Substitutions in an antibody Fv against a DUF6894 protein

The target was a DUF6894 domain-containing protein from Rhizobiaceae.

Target sequence: MPQRYFFHIRKHNHLQLDPEGVELPSHTAALEEAVEAARELLAVKVRNGEVVNGDQFEITDEKGQIIHVLPFRSVLRLKD

Starting Fv, numbered sequentially along each chain: VH: QVQLQQSGPELEKPGASVKISCKASGYDFTDYGMNWVKQSHGKSLEWIGLINPGDGQTSYNQKFRGKATLTVDKSSSTAYMDLLSLTSEDSAVYFCARDDMDTGLGDYWGSGTPVTVSS VL: DIELTQSPAIMSASPGEKVTMTCSASSSVLYVHWYQQKSGTSPKRWIYDTSKLDSGVPGRFSGSGSGNSYSLTISSVEAEDDATYYCQQETYRPITFGSGTKVEIK

Folding the sequences together gives this model.
């Protein structure tokens, strides 16, 4: 069943709220959307020469319950 | 030097409550989260919840809602866990474990607080 | 809840042997951590973010995997590796741990 998910961004002690949210069909879809969004945000940070670690999504349902926590760095694919 | 110093062993009767402390030192207490983890004798680890000392936000394992309450005292850099209405099922070792809010749970652990609930 | 199934539950090894243990997740996760716990002590984070060795962890340890399947390998075990190893996921709440693999060194 679709429900609304909120993609809040945590920067240490600061939580940047997502006031609108996005309707998605499942928790798994919300995680997939978060991965994609994190990649987009990291691309901007890299372009601007900014620090790319330290931020994470806190994804909540409509009741404010955290269902996923996704560190932005966890979506990077790096090989030695 | 990061240290998480937990309060000592507890022996309690069924129906009682206990408050376990975890005093943090060697880092800025409000920059990191604090997880609590239960380990029953000879068994795996169970996550109880996480508290962010910076804003007081908590996240609980549903299994422990109503059983455990997480709080912090920023002035003493101490995290607390209250366990309510104790039963023999609550007998375990309870750990606090830091969350660095990036690499996640467990970069530092307390030594554990044994709780024994007499039957 | 995401169930993490570790295999084997118990294994024996002689010094110098290569050992590999596995962690299977009931749904795809983004990464796992591994913890070492010796009898009577607190767990110690050993490998984080699937493959990164935590501070002070010997180079004989390695981690790999993705999605539903993760592993920890010790290239040449030593006596001090006698411990229980747990995998852990935190992509989904609640955070969950595996049942553990006990490694006994002869």
């Amino acid at each position: 069943m679709p429900q609304r998910y909120f993609f809040h961004i945590r920067k240490h002690n600061h939580l940047q709220l997502d006031p609108e949210g996005v309707e998605l069909p499942s928790h798994t879809a919300a995680l997939e959307e978060a991965v994609e969004a994190a990649r987009e945000l990291l691309a901007v940070k890299v372009r601007n020469g900014e620090v790319v670690n330290g931020d994470q999504f806190e994804i909540t349902d409509e009741k404010g319950q955290i269902i996923h926590v996704l560190p932005f760095r966890s979506v990077l694919r790096l090989k030695d | 030097q990061v240290q998480l110093q937990q309060s000592g062993p507890e022996l309690e009767k069924p129906g009682a409550s206990v408050k376990i402390s975890c005093k943090a030192s060697g880092y800025d207490f409000t920059d990191y989260g604090m997880n609590w983890v239960k380990q029953s004798h000879g068994k795996s680890l169970e996550w109880i919840g996480l508290i962010n000392p910076g804003d007081g936000q908590t996240s609980y394992n549903q299994k422990f809602r109503g059983k455990a309450t997480l709080t912090v005292d920023k002035s003493s850099s101490t995290a607390y866990m209250d366990l309510l209405s104790l039963t023999s099922e609550d007998s375990a070792v309870y750990f606090c474990a830091r969350d660095d809010m990036d690499t996640g749970l467990g970069d530092y652990w307390g030594s554990g607080t044994p709780v024994t609930v007499s039957s | 809840d995401i169930e993490l199934t570790q295999s084997p539950a118990i294994m024996s090894a002689s010094p110098g042997e290569k050992v590999t243990m596995t962690c299977s997740a009931s749904s795809s996760v983004l990464y796992v951590h591994w913890y070492q716990q010796k009898s009577g002590t607190s767990p110690k984070r050993w490998i984080y973010d699937t493959s990164k060795l935590d501070s002070g962890v010997p180079g004989r340890f390695s981690g790999s995997g993705s999605g539903n399947s993760y592993s920890l390998t010790i290239s040449s075990v030593e006596a001090e590796d006698d411990a229980t190893y747990y995998c852990q996921q935190e992509t989904y709440r609640p955070i969950t741990f595996g049942s553990g693999t006990k490694v006994e060194i002869k």

All structures and effects on binding described here were computed estimates, and none was measured.

With heavy-chain D102N and light-chain D49N/K52D, predicted binding stayed about level with the starting design, which remained the reference. Heavy-chain D102 and light-chain D49 had both formed salt bridges with target R73, while light-chain K52 sat near its like charge. N102 instead lay against target N53 and hydrogen-bonded to the G54 backbone, and heavy-chain M101 gained contacts with target G54 and Q56. These gains and the relieved repulsion may have offset the lost bridges.

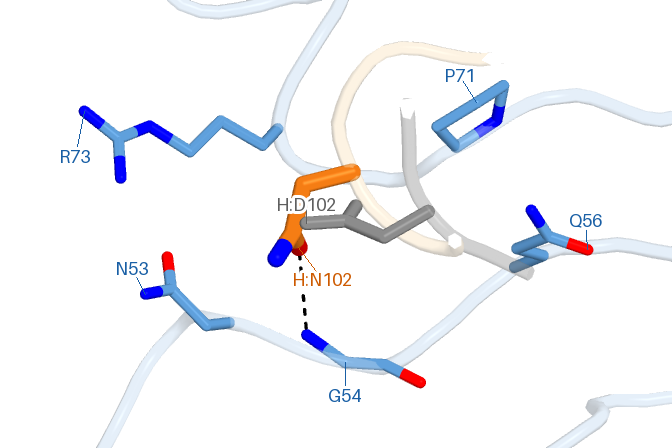
Heavy-chain D102N near target N53, G54 and R73, with the old side chain gray, the new one orange and target residues blue. Throughout, dashed lines are the polar contacts of just the one model drawn; the text counts only contacts that most of the models share.

Heavy-chain M101S with light-chain Y31S/Y92R sent predicted binding sharply down. M101 had rested on target R10, Y31 on target P71 and S74, and Y92 on target L31 and H68. The variant could not be placed reliably, plausibly because three packing side chains became small or charged at once.

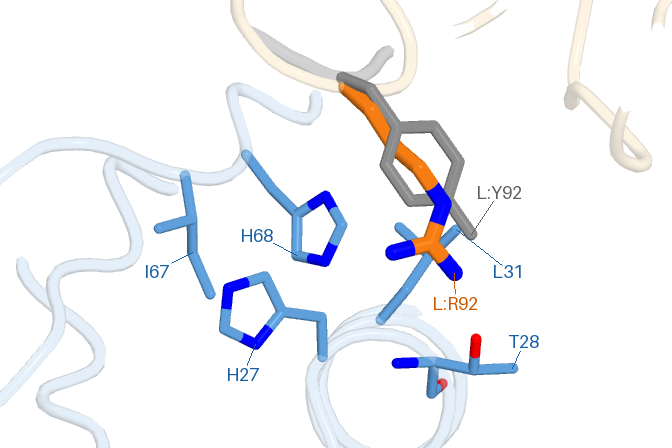
Light-chain Y92R, overlaid on the reference pose, near target L31 and H68.

The heavy-chain D102E and light-chain T91G variant was expected to bind far less tightly than the reference. Glutamate kept the charge facing target R73 but lengthened the side chain, while glycine removed the threonine's contact with target L31 and made CDR-L3 more flexible. No dependable complex emerged, and either change could have been responsible.

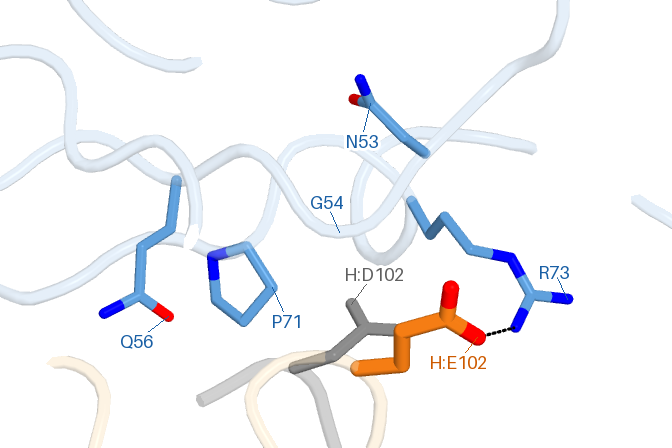
Heavy-chain D102E near target G54 and R73.

Given heavy-chain M101S/D102M and light-chain Y92R, modelled binding dropped steeply. The substitutions removed the methionine lying on target R10, the acid paired with target R73 and the ring against target L31 and H68. The binding geometry was uncertain, so their effects could not be traced.

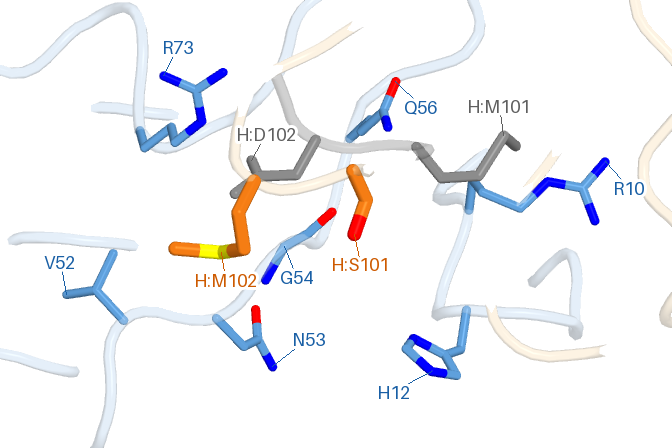
Heavy-chain M101S/D102M near target R10, G54 and R73.

Predicted binding also fell a long way with heavy-chain D102Q and light-chain Y92L, again without a trustworthy structure. Glutamine offered an amide like the tolerated asparagine, but one carbon further out. That extra reach may have fitted poorly beside target G54, or leucine may have been a poor substitute for the ring against target H68.

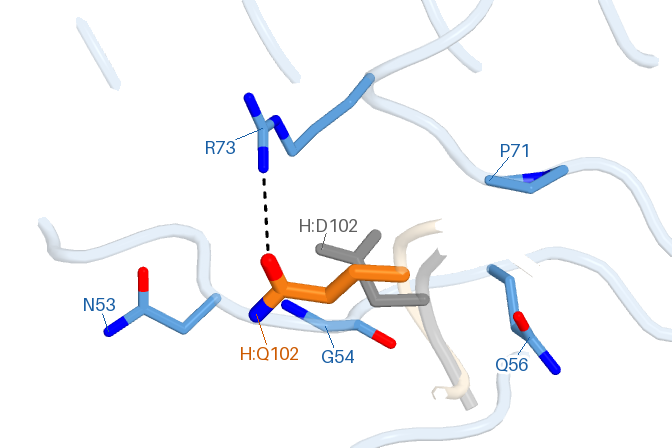
Heavy-chain D102Q near target N53, G54 and R73.

The light-chain D49W/R93W variant was expected to bind less tightly than the reference. W49 exchanged the salt bridge to target R73 for packing on R73 and S74. W93 kept the backbone hydrogen bond to target I67 and the contacts with I66 and V69, but lost the packing on I67. The added aromatic surface apparently did not repay these losses or that of the hydrogen bond between heavy-chain D31 and target N13.

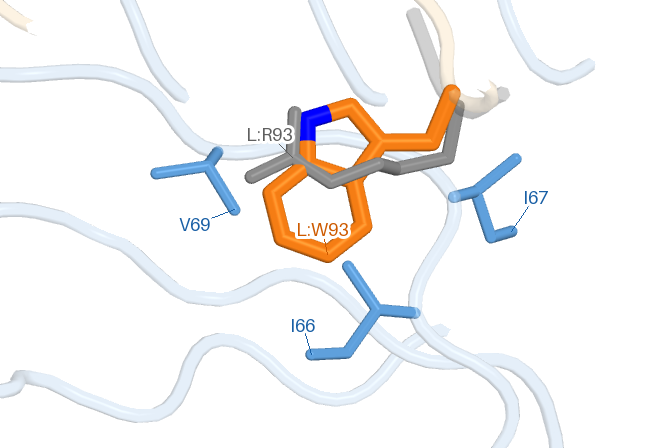
Light-chain R93W beside target I66, I67 and V69.

Computed binding, given heavy-chain D102M and light-chain R93M, dropped markedly. Methionine could in principle mimic the arginine's aliphatic stem along target I66, I67 and V69, but could not reproduce the aspartate's polar interaction with target R73. With no credible placement of the Fv, that explanation remained a guess.

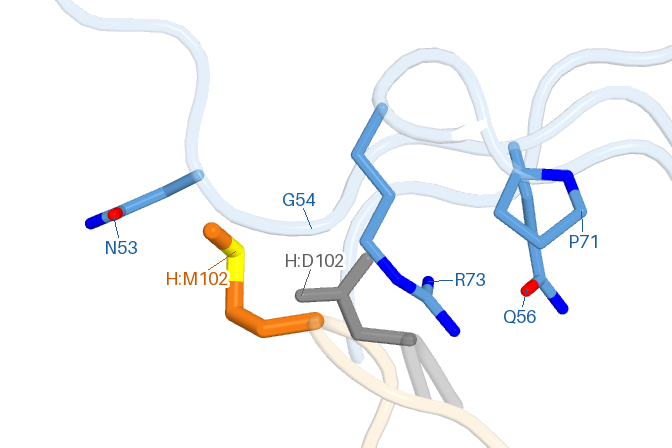
Heavy-chain D102M near target G54 and R73.

Heavy-chain D31T/D102R brought a large fall in predicted binding. D31 had hydrogen-bonded to target N13, and R102 put a long cation where an acid had paired with target R73. Repulsion and crowding were plausible causes, although the structure was too uncertain to show them.

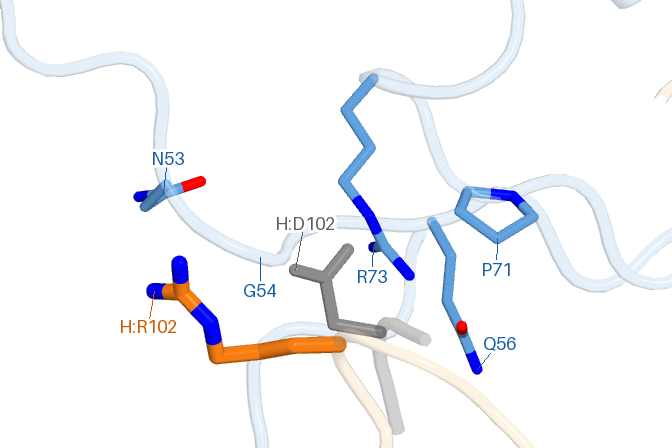
Heavy-chain D102R near target N53, G54 and R73.

The heavy-chain T30S/S59K variant was expected to bind far more weakly and gave no reliable complex. T30 had bonded to target N13 through its backbone, which serine could also do, and S59 had only grazed target I66. Those contacts did not explain so large a loss.

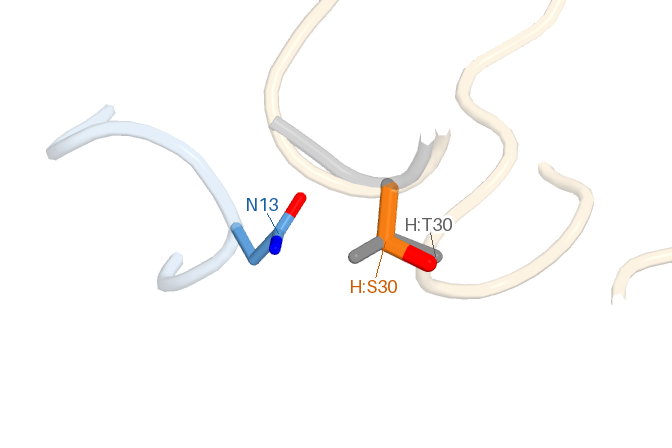
Heavy-chain T30S, overlaid on the reference pose, beside target N13.

With heavy-chain D55H/S59P, modelled binding dropped heavily and the pose was unresolved. Histidine removed the negative charge that had bridged to target R10. Proline replaced a serine that made little contact but might have distorted the CDR-H2 backbone, so the result did not isolate the salt bridge.

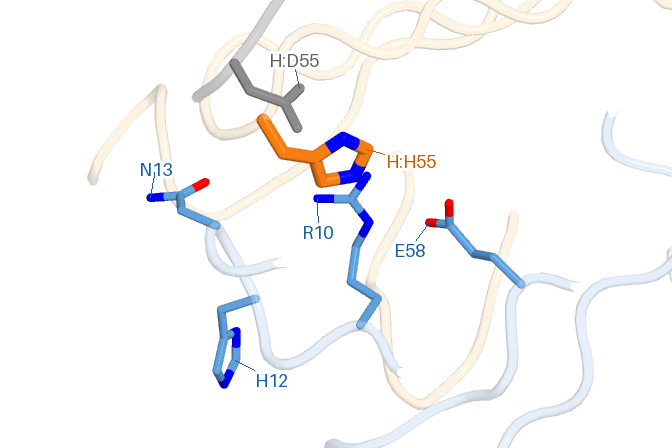
Heavy-chain D55H, overlaid on the reference pose, near target R10 and H12.

Predicted binding went far down with heavy-chain D31N/N52D/G54S. D31 had hydrogen-bonded to target N13, N52 had brushed target R10, H12 and N13, and the binder's G54 had only skimmed N13. An acid near R10 looked reasonable on charge alone, yet no convincing complex formed. Losing the glycine may have strained the loop.

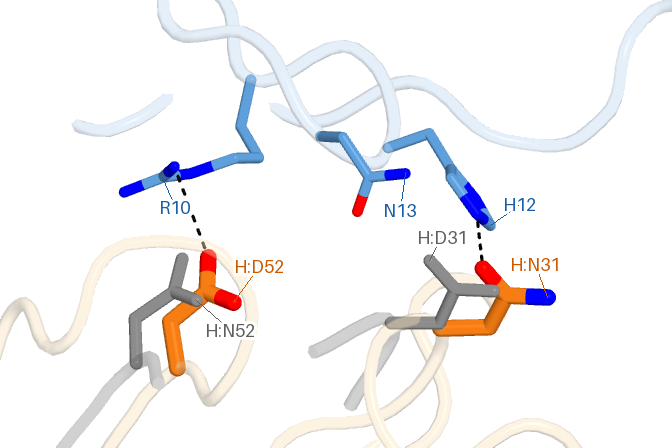
Heavy-chain D31N/N52D near target R10, H12 and N13.

The light-chain L30V/T91N variant was expected to bind more tightly and became the reference. V30 kept the contact with target L70 and traded V35 for L31. N91 retained the threonine's contacts with target L31 and H68 and added two hydrogen bonds to the V69 backbone, while light-chain Y92 gained one to target T28. Closer pairing of CDR-L3 with this target strand was the likeliest explanation, though neither substitution was tried alone.

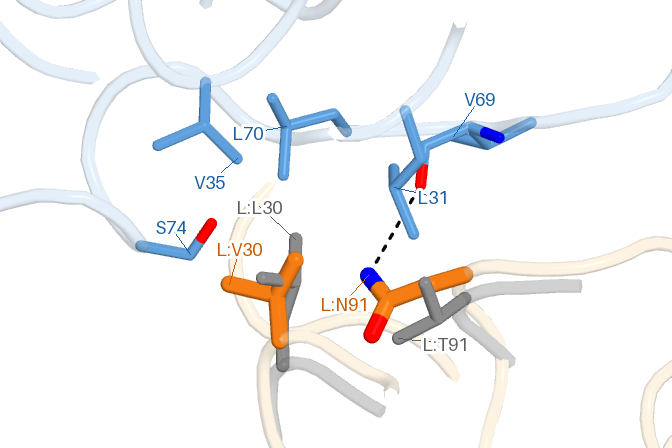
Light-chain L30V/T91N near target L31, V35, V69 and L70.

Given heavy-chain Q57S and light-chain S28I, predicted binding stayed about level, and neither was kept. The shorter S57 gave up a hydrogen bond to target R10, while I28, like the serine before it, made only a glancing contact with target L31. The Q57 bond therefore seemed dispensable.

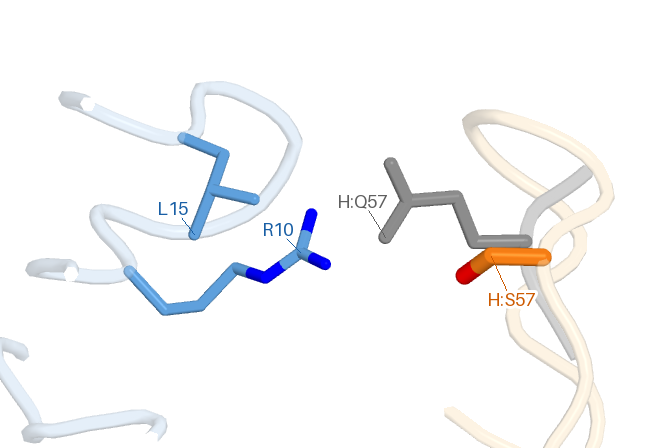
Heavy-chain Q57S near target R10 and L15.

Light-chain E90Y/Y92D lowered computed binding. Position 90 stayed peripheral, shifting from target V69 toward P71 and R73. D92 hydrogen-bonded to target H68 but lost the tyrosine's packing on L31 and H68 and its bond to T28. A small acid probably could not replace the ring there, although heavy-chain D102 also lost contacts with target N53 and R73.

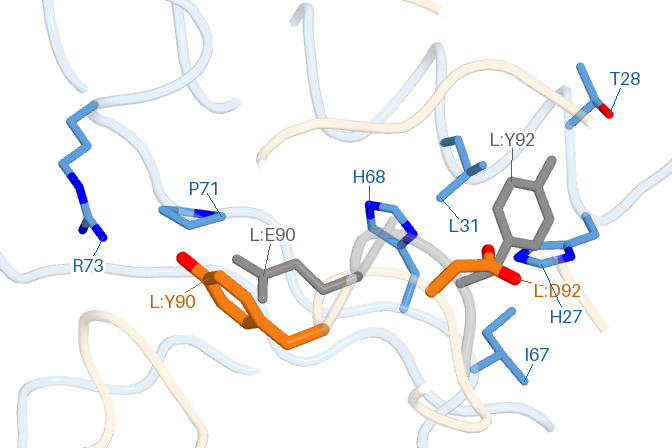
Light-chain E90Y/Y92D near target T28, L31, H68 and R73.

The variant with heavy-chain Q57S and light-chain S28I/V30W was expected to bind far less tightly than the reference. It differed from the earlier neutral pair only by V30W, which tied the loss to tryptophan in this setting. Yet W30 kept the contact with target L70, traded L31 for V35 and hydrogen-bonded to the S74 backbone, so the contacts did not account for the fall.

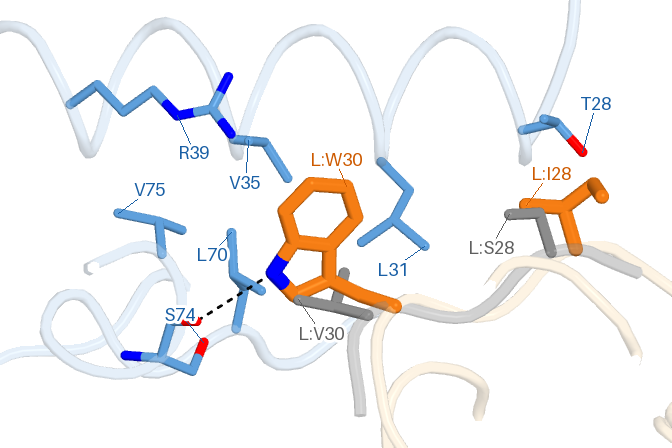
Light-chain S28I/V30W near target L31, V35, L70 and S74.

With heavy-chain N52R and light-chain S28I/V30W, predicted binding rose sharply, and all three entered the reference. R52 packed against target R10 despite the shared charge, perhaps helped by the neighbouring heavy-chain D55. I28 stayed marginal, while W30 covered target V35, L70, S74 and V75 and bonded to the S74 backbone. Heavy-chain M101 gained target H12, G54 and Q56, although heavy-chain D102 lost its salt bridge to target R73. Only heavy-chain positions 52 and 57 separated this variant from the previous one, suggesting that the tryptophan's value depended on how CDR-H2 was seated.

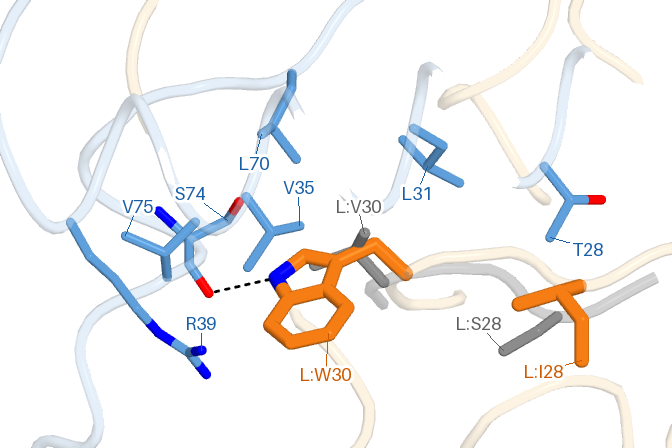
Light-chain S28I/V30W near target V35, L70, S74 and V75.

Heavy-chain Q57S with light-chain N91W raised predicted binding again, and both were carried forward. S57 once more surrendered the hydrogen bond to target R10. W91 lost the asparagine's side-chain bond to target V69 but kept the backbone bonds to H68 and V69, added another bond to H68, and packed among A30, L31, I59, H68, V69 and L70. Since Q57S had appeared neutral earlier, filling this largely hydrophobic space between helix and strands probably drove the gain.

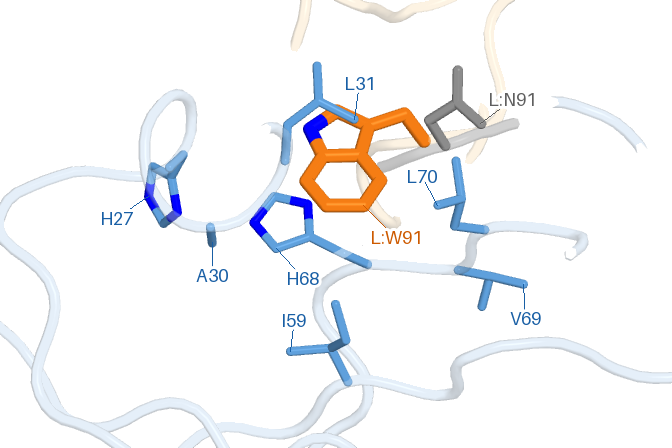
Light-chain N91W among target A30, L31, I59, H68 and L70.

The heavy-chain D102Y and light-chain E90P variant was expected to bind far less tightly and was not kept. Y102 lay on target G54 and R73 but lost the aspartate's hydrogen bonds to N53 and the G54 backbone. P90 lost a faint contact with target V69 and may have constrained CDR-L3. Light-chain W30 also lost its bond to the target S74 backbone.

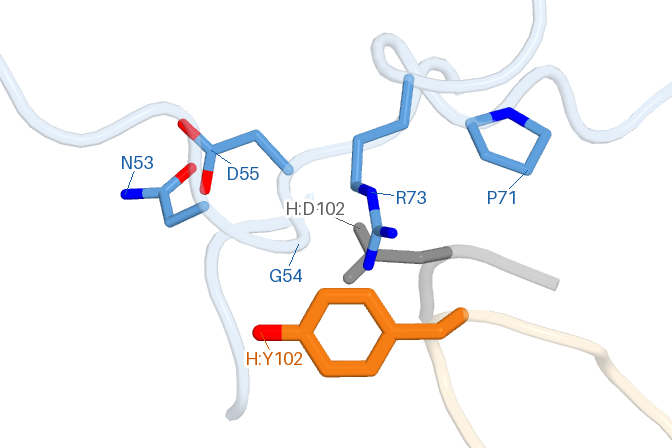
Heavy-chain D102Y near target N53, G54 and R73.

The best design carried heavy-chain N52R/Q57S and light-chain S28I/L30W/T91W. It had a confidently modelled interface and far stronger predicted binding than the start.

Final sequence: VH: QVQLQQSGPELEKPGASVKISCKASGYDFTDYGMNWVKQSHGKSLEWIGLIRPGDGSTSYNQKFRGKATLTVDKSSSTAYMDLLSLTSEDSAVYFCARDDMDTGLGDYWGSGTPVTVSS VL: DIELTQSPAIMSASPGEKVTMTCSASSIVWYVHWYQQKSGTSPKRWIYDTSKLDSGVPGRFSGSGSGNSYSLTISSVEAEDDATYYCQQEWYRPITFGSGTKVEIK

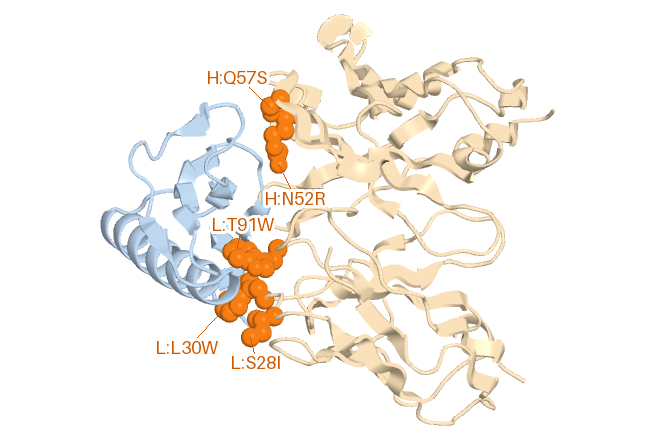
The final complex, with the target pale blue, the Fv pale orange and side chains that differ from the start shown as orange spheres.

Overall, the predictions favored large aromatic side chains on the hydrophobic surface around target L31 and L70. Light-chain W91 packed between helix and strands, and light-chain W30 reached target V35 and V75, though it featured in gains only alongside heavy-chain R52. They also favored keeping light-chain Y31 against target P71, light-chain Y92 against target H68, and the backbone bonds from light-chain positions 91 and 93 to target I67 through V69.

On the heavy chain, the favored arrangement surrounded target R10 with R52, the acidic D55 and the flexible, hydrophobic M101. Heavy-chain position 102 appeared to need a short polar side chain, aspartate or asparagine, able to hydrogen-bond around target N53 and G54, whereas salt bridges to target R73 proved dispensable. The predictions argued against longer or bulkier residues at heavy-chain 102, replacing light-chain Y92, and prolines at heavy-chain 59 or light-chain 90, with the caution that each was tried only alongside other substitutions.